# A nanobody against a DUF6504 domain-containing protein

The starting design was a nanobody that rested its CDR2 and CDR3 loops against a DUF6504 domain-containing protein from Chloroflexota. All structures and outcomes here were computed, and none was confirmed by experiment.

Target sequence: MRKKTYDEPIEVQKKRFGYFPQTFLWRGRRYDVHAVERCWTVSRGRLRRRVQRLCFRVRCAEGTFDLYQDLVGNTWHLEKVLTR

Starting design: QVQLQESGGGLVQAGGSLRLSCTTSGFTSNTRVVSWFRQAPGEEREFVGAIFLGLGSTYYADSVKGRFTISRDNAKNTFYLQMNSLKTEDTAVYYCAASRKISYKLPDGKNYDYWGQGTQVTVSS

Predicted starting complex, target first:
């Protein structure tokens, strides 16, 4: 599996149940999520008990992406593109 | 040991309001979602709404959106279901449930690890 790391902003336009990204815009292109393959959290800070990011591995027609929501700034990002 | 107990059910007239409580104990940082379900006699269990514990946001079934609100009081380890503008079709036993994972099939009760015993809500016309 080949990975490229980007850490770029995205706009999540639709969420399933108000939680899972369902449609997002990256570099001006719309992506429709067909499946969420994995979700996890990342905790940061001195105590490591505060959830900082909600992370999602999503499958689209264009490929698989790791996205996250930064809970401090309430912003969305694309972290990785995973190709086979 | 995770435990949930509902309270606050009762008889209420249509158009009225009622607040249910779900008192919890034994939650860990692994508990990710608390949801409300309801079941009327002879019917399948129906998803009502959820609160996502990490984000704090909520999600509601279309049948209750705009009328019901889920909230949390961290100091009391309690979740609330505020039910406004009640209708006779809201009559059911109401359950709270919790899960260690947020499922892509959120409304499916099979994805919830822990359940309360339920509290009866009866809405008279």
């Amino acid at each position: 599996m080949r990975k490229k790391t980007y850490d770029e902003p995205i706009e999540v336009q639709k969420k399933r149940f108000g939680y899972f990204p369902q449609t997002f815009l990256w570099r001006g292109r719309r992506y429709d999520v067909h499946a969420v393959e994995r979700c996890w959290t990342v905790s940061r800070g001195r105590l490591r008990r505060r959830v900082q990011r909600l992370c999602f591995r999503v499958r689209c027609a264009e490929g698989t992406f790791d996205l996250y929501q930064d809970l401090v700034g309430n912003t969305w990002h694309l972290e990785k593109v995973l190709t086979r | 040991q995770v435990q949930l107990q509902e309270s606050g059910g009762g008889l209420v007239q249509a158009g009225g309001s009622l607040r249910l409580s779900c008192t919890t104990s034994g939650f860990t940082s692994n508990t990710r979602v608390v949801s409300w379900f309801r079941q009327a006699p002879g019917e399948e269990r129906e998803f009502v709404g959820a609160i996502f514990l990490g984000l704090g946001s909520t999600y509601y079934a279309d049948s209750v959106k705009g009328r019901f609100t889920i909230s949390r009081d961290n100091a009391k380890n309690t979740f609330y279901l505020q039910m406004n503008s009640l209708k006779t079709e809201d009559t059911a036993v109401y359950y709270c449930a919790a899960s260690r994972k947020i499922s892509y099939k959120l409304p499916d009760g099979k994805n919830y690890d822990y359940w309360g015993q339920g509290t009866q809500v009866t809405v008279s016309s």

Numbering runs sequentially along each chain and follows no antibody scheme. In the binder's CDR2, Phe52 lay against target Tyr19, Leu55 against target Leu54, and Tyr59 against target Phe17. In CDR3, Ile102 met target Tyr19 and Phe20, while Leu106 and Pro107 gathered around target Phe17. Binder Tyr104 contacted target Arg16, Phe20 and Val36, with a backbone hydrogen bond to that arginine.

Each design made one swap in the binder and was compared with the baseline, meaning the best design up to that point.

## Around target Arg16, Phe17 and Tyr19

Y104R gave a far poorer predicted binder. The tyrosine had lain against target Arg16, Phe20 and Val36, whereas the variant could not be placed reliably on the target. A positive charge was probably ill suited to a site made of two nonpolar side chains and another arginine.

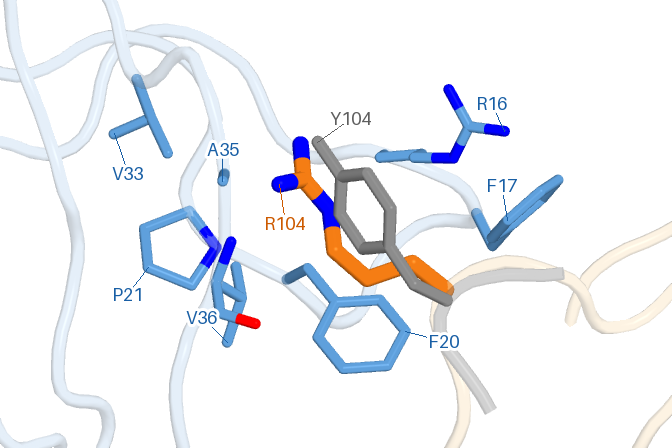
Y104R laid onto the baseline pose near target Arg16, Phe20 and Val36, with the old side chain gray, the new one orange and target residues blue. Only one of the repeated predictions is pictured each time, with dashes for its possible hydrogen bonds; the text follows the consensus of the predictions, so the two can differ.

F52D was predicted to diminish binding sharply. Phenylalanine had rested on target Tyr19, and with aspartate no dependable arrangement emerged. A short, charged side chain is costly to remove from water and presumably could not replace the contact between rings.

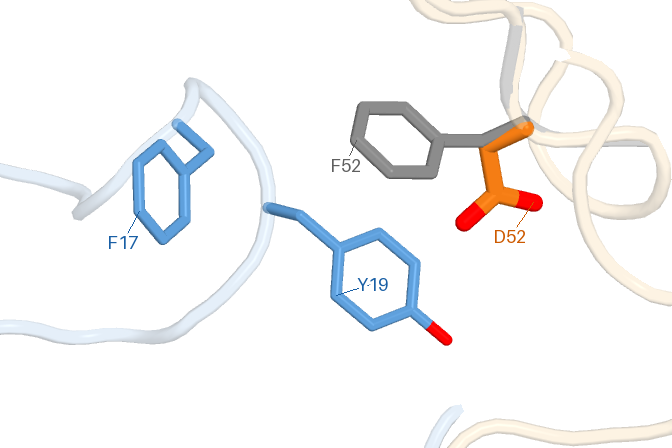
F52D overlaid on the baseline pose beside target Phe17 and Tyr19.

Y104V was expected to reduce affinity greatly. The binder's position became uncertain, leaving no new contacts to interpret. Valine is nonpolar but short, so it may have lacked the reach to span target Arg16, Phe20 and Val36 as tyrosine had.

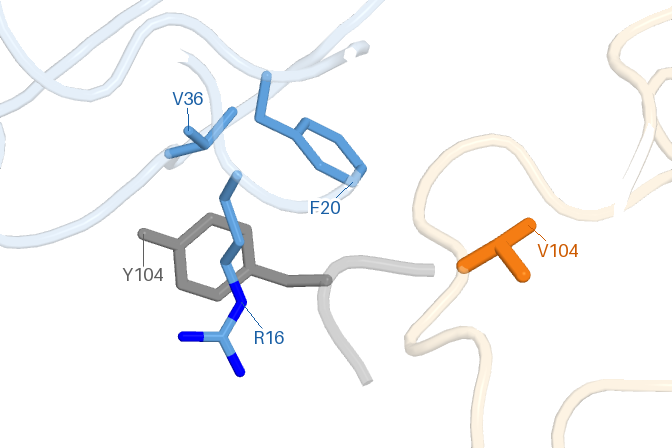
Y104V laid onto the baseline pose among target Arg16, Phe20 and Val36.

L106R was predicted to be damaging, though less so than the preceding swaps. Leucine had touched target Phe17, and the arginine variant had no well-defined placement. That aromatic ring likely favored a compact, nonpolar neighbor over a flexible, charged one.

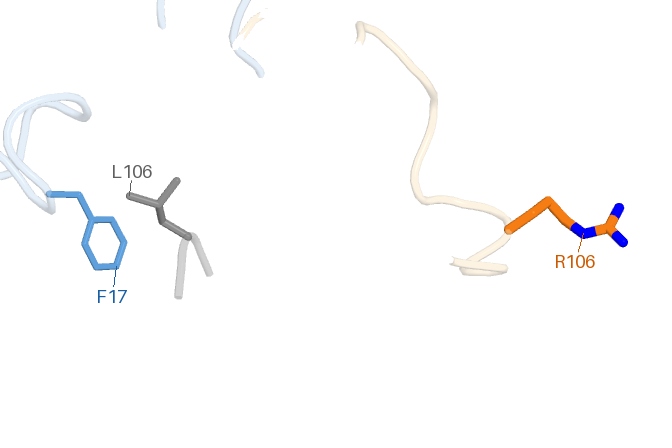
L106R overlaid on the baseline pose next to target Phe17.

With Y59S, the design became a much poorer predicted binder. Tyrosine had also leaned on target Phe17, and the serine variant could not be positioned with confidence. Serine probably offered too little surface to cover the ring. The starting design remained the baseline.

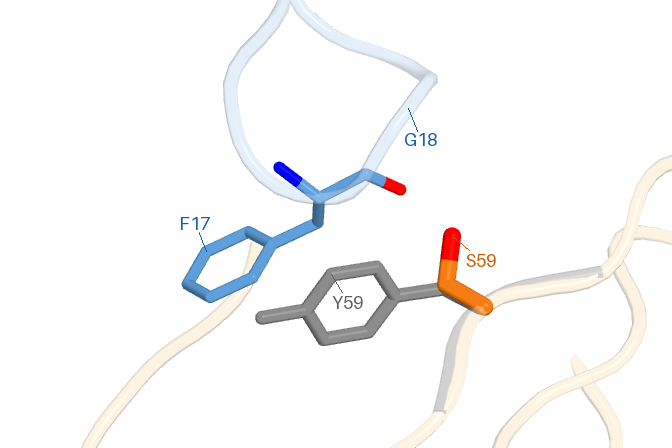
Y59S laid onto the baseline pose near target Phe17 and Gly18.

## CDR2 and the target strands

L55I was expected to enhance affinity, and this design became the baseline. Leucine had contacted target Leu54, while isoleucine also reached target Tyr19, Phe20, Cys39, Trp40 and Thr41. Isoleucine branches closer to the backbone, a shape that may have fitted this largely nonpolar patch better.

The binder also shifted. Its Arg32 gained a hydrogen bond to the backbone of target Glu37, and its Phe52 added target Phe17 and Phe20. Meanwhile, binder Ile102 left target Tyr19, and binder Pro107 left target Phe17. Even exchanging isomers can rearrange a modelled interface.

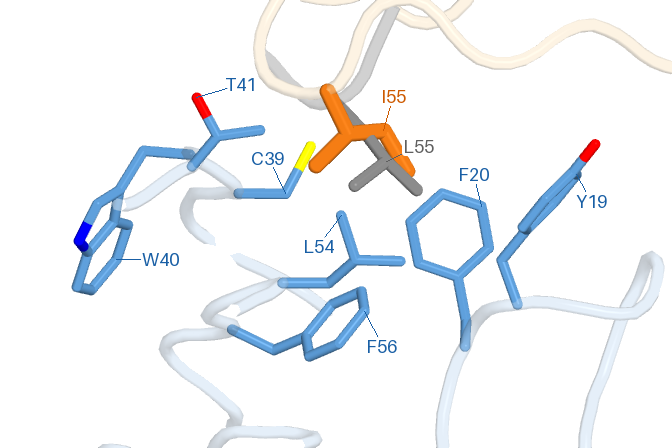
L55I with the old binder laid onto the new pose, near target Tyr19, Phe20, Cys39, Trp40, Thr41 and Leu54.

S57G was predicted to boost binding and was carried forward. Serine had sat against target Tyr19, which glycine only grazed, and binder Ile102 lost a contact with target Cys39. These contacts did not explain the gain, although glycine's backbone freedom may have helped the loop settle.

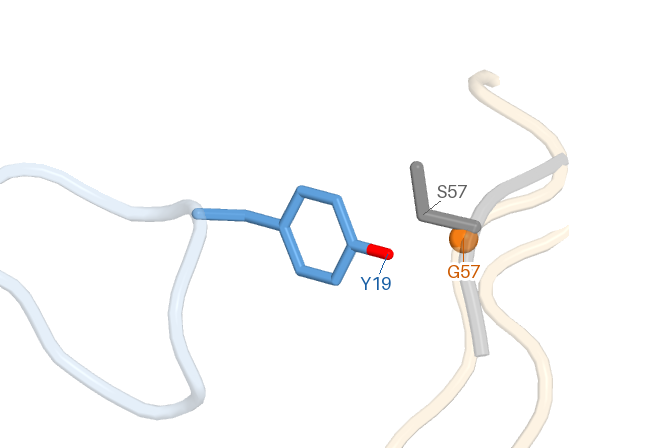
S57G beside target Tyr19.

G54Y produced a poorer predicted binder and was dropped. Glycine had skimmed target Cys39, Trp40 and Thr41, and tyrosine made fuller contact with the cysteine. Binder Pro107 regained target Phe17, but binder Arg32 lost its hydrogen bond to target Glu37, and binder Ile102 lost its packing against target Val36. The added bulk seemed to help locally at the expense of neighboring loops.

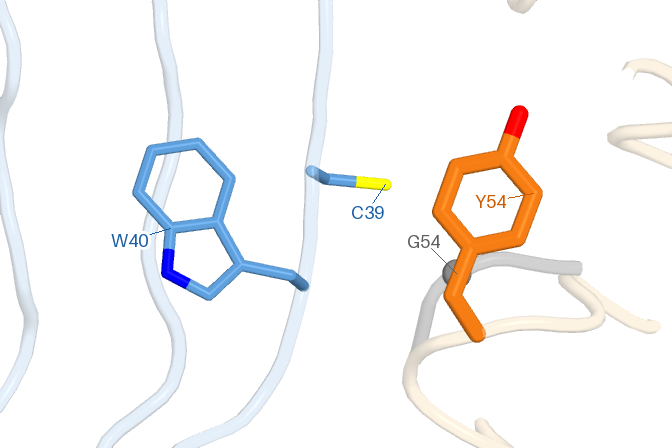
G54Y next to target Cys39 and Trp40.

T58V was predicted to be tolerated, with no clear change, so the baseline kept threonine. Both residues made a backbone hydrogen bond to target Tyr19. Valine has a similar shape but no hydroxyl, which suggested that the backbone did the work here.

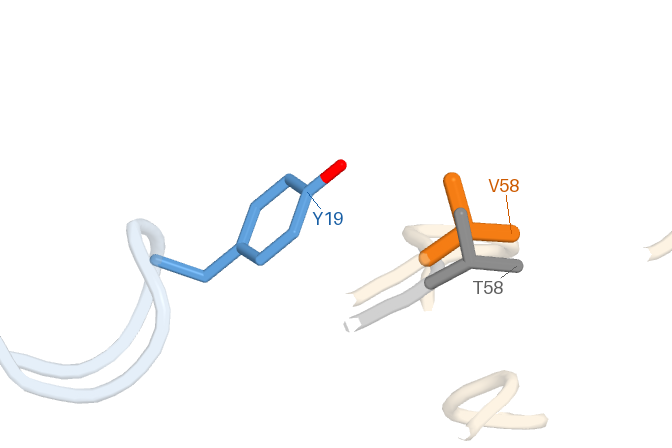
T58V alongside target Tyr19.

## CDR1 beside target Arg38

R32Q was predicted to be advantageous and joined the baseline. Arginine had hydrogen-bonded to the backbone of target Glu37, but it also lay against the positively charged target Arg38. Glutamine kept contact with that residue and bonded to the backbone of target Cys39 instead, while binder Pro107 returned to target Phe17. The likely benefit was relief from charge repulsion while still offering a hydrogen bond.

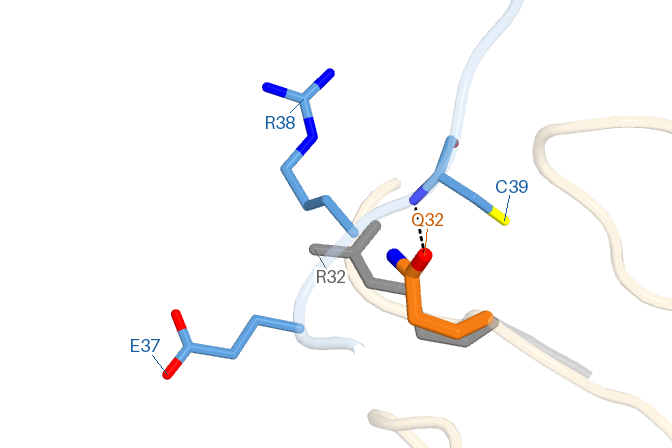
R32Q facing target Glu37, Arg38 and Cys39.

## The patch around target Phe20

Y104L left predicted binding about the same and was not adopted. In this baseline, tyrosine contacted target Arg16, Phe20, Pro21, Gln22, Val33, Ala35 and Val36. Leucine covered much of that surface and kept the backbone hydrogen bond to target Arg16. It lost a bond to the backbone of target Pro21 but made backbone bonds to target Gln22 and His34, while binder Leu106 parted from target Phe17.

A ring therefore appeared dispensable if the side chain was nonpolar and long enough. Valine and arginine had been tried in the starting design, however, so the comparison was indirect.

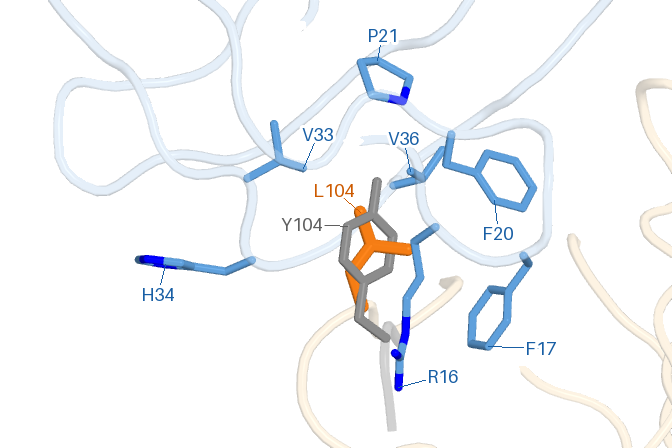
Y104L among target Arg16, Phe20, Pro21, Val33, His34 and Val36.

F52I was expected to reduce affinity. Phenylalanine had touched target Phe17, Tyr19 and Phe20, and isoleucine retained only the last two. Binder Gln32 lost target Arg38 and moved its hydrogen bond from target Cys39 to Glu37, while binder Ile55 traded target Phe20 for Phe56. A broad, flat ring probably bridged the aromatic cluster better than a branched chain could.

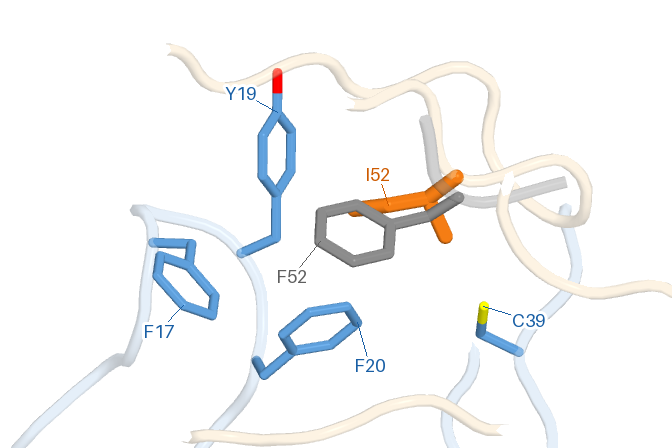
F52I near target Phe17, Tyr19, Phe20 and Cys39.

I102W was predicted to be severely damaging. Tryptophan contacted target Phe17, Phe20 and Val36 as isoleucine had, but the backbone-to-backbone hydrogen bond with that valine disappeared. Binder Gln32 also lost its contact with target Arg38 and its bond to Cys39, and binder Tyr104 lost target Phe20. The large indole may have wedged the surfaces apart.

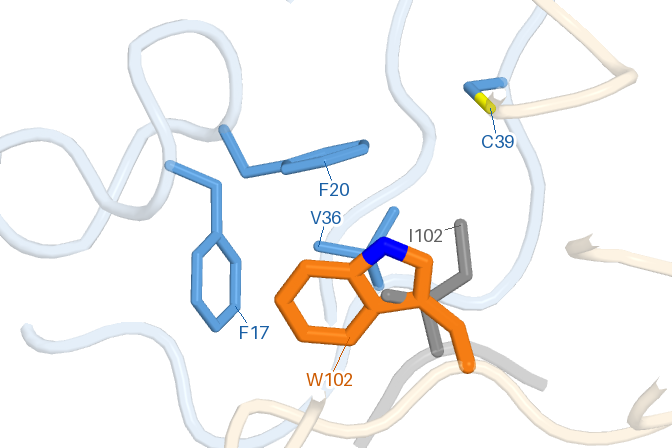
I102W among target Phe17, Phe20, Val36 and Cys39.

I55L, which restored the starting residue, was predicted to diminish binding. Leucine still met target Tyr19, Phe20, Cys39, Trp40 and Leu54, exchanging target Thr41 for Phe56. Such similar contacts explained little, but isoleucine had now been preferred in two backgrounds, and it stayed.

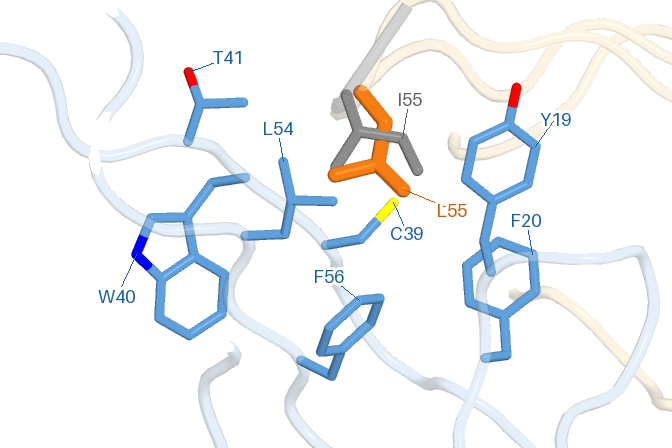
I55L beside target Tyr19, Phe20, Cys39, Trp40, Thr41, Leu54 and Phe56.

## From target Ala35 to the aromatic cluster

K101I yielded a better predicted binder, which became the baseline. Lysine had only brushed target Val36, whereas isoleucine settled against target Ala35, Glu37 and Arg59. Charged side chains have nonpolar stems, and isoleucine may have used these along with the alanine. Removing a positive charge near target Arg59 could also have helped.

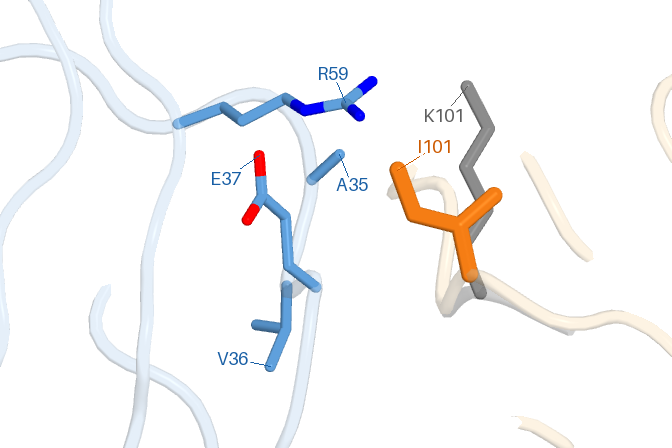
K101I near target Ala35, Val36, Glu37 and Arg59.

F52R was expected to reduce affinity drastically. Where phenylalanine had joined target Phe17, Tyr19 and Phe20, arginine left the complex without a trustworthy arrangement. Both charges had now fared very badly here, and isoleucine less badly, consistent with a preference for a nonpolar ring.

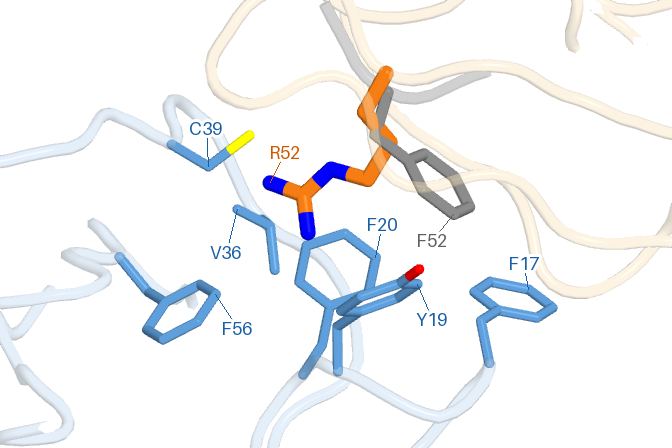
F52R laid onto the baseline pose near target Phe17, Tyr19 and Phe20.

Y59W was predicted to be roughly neutral, and tyrosine was retained. Either ring lay against target Phe17. Together with the earlier serine result, this suggested that the position needed a broad side chain but gained nothing from a still larger one.

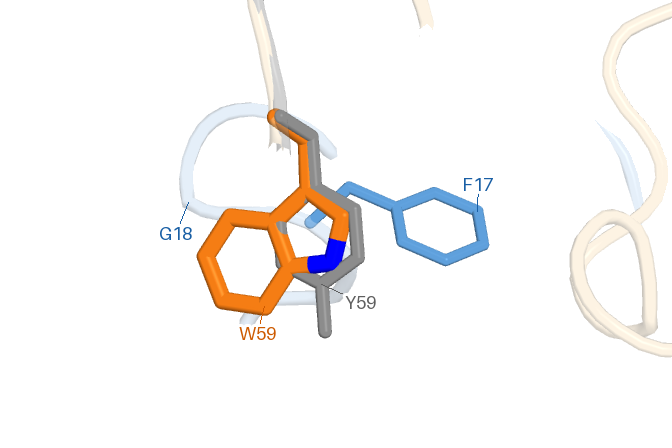
Y59W next to target Phe17 and Gly18.

## The whole interface

The best design combined R32Q+L55I+S57G+K101I. It was a far better predicted binder than the start, and its interface was modelled with confidence.

Final design: QVQLQESGGGLVQAGGSLRLSCTTSGFTSNTQVVSWFRQAPGEEREFVGAIFLGIGGTYYADSVKGRFTISRDNAKNTFYLQMNSLKTEDTAVYYCAASRIISYKLPDGKNYDYWGQGTQVTVSS

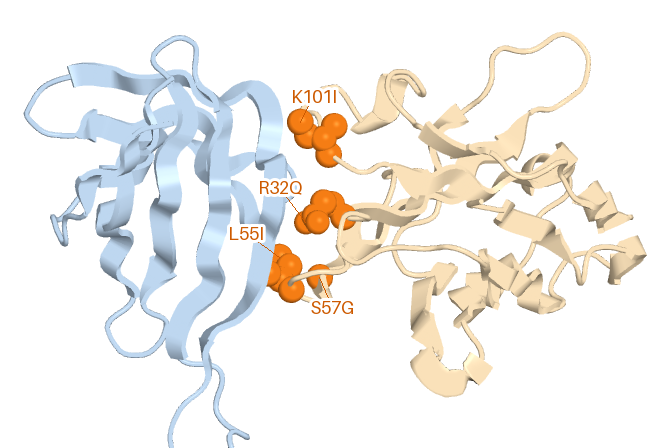
The final complex, with the target pale blue, the binder pale orange and side chains that differ from the start as orange spheres.

The predictions favored a binder that covered target Phe17, Tyr19 and Phe20 with well-fitted, largely nonpolar side chains. On the binder, that meant phenylalanine at 52, an aromatic ring at 59, isoleucine at 55 and 102, and leucine at 106 beside Pro107. Position 104 appeared to need reach, which either tyrosine or leucine supplied in a later baseline. Backbone hydrogen bonds from binder positions 58, 102 and 104 tied the loops to the target's strands.

Around this core, the predictions preferred glycine at binder position 57, neutral glutamine at 32 facing target Arg38, and isoleucine at 101 facing target Ala35. They disfavored charge at binder positions 52, 104 and 106, short side chains at 59 and 104, and bulky rings at 54 and 102, where added size came with lost hydrogen bonds.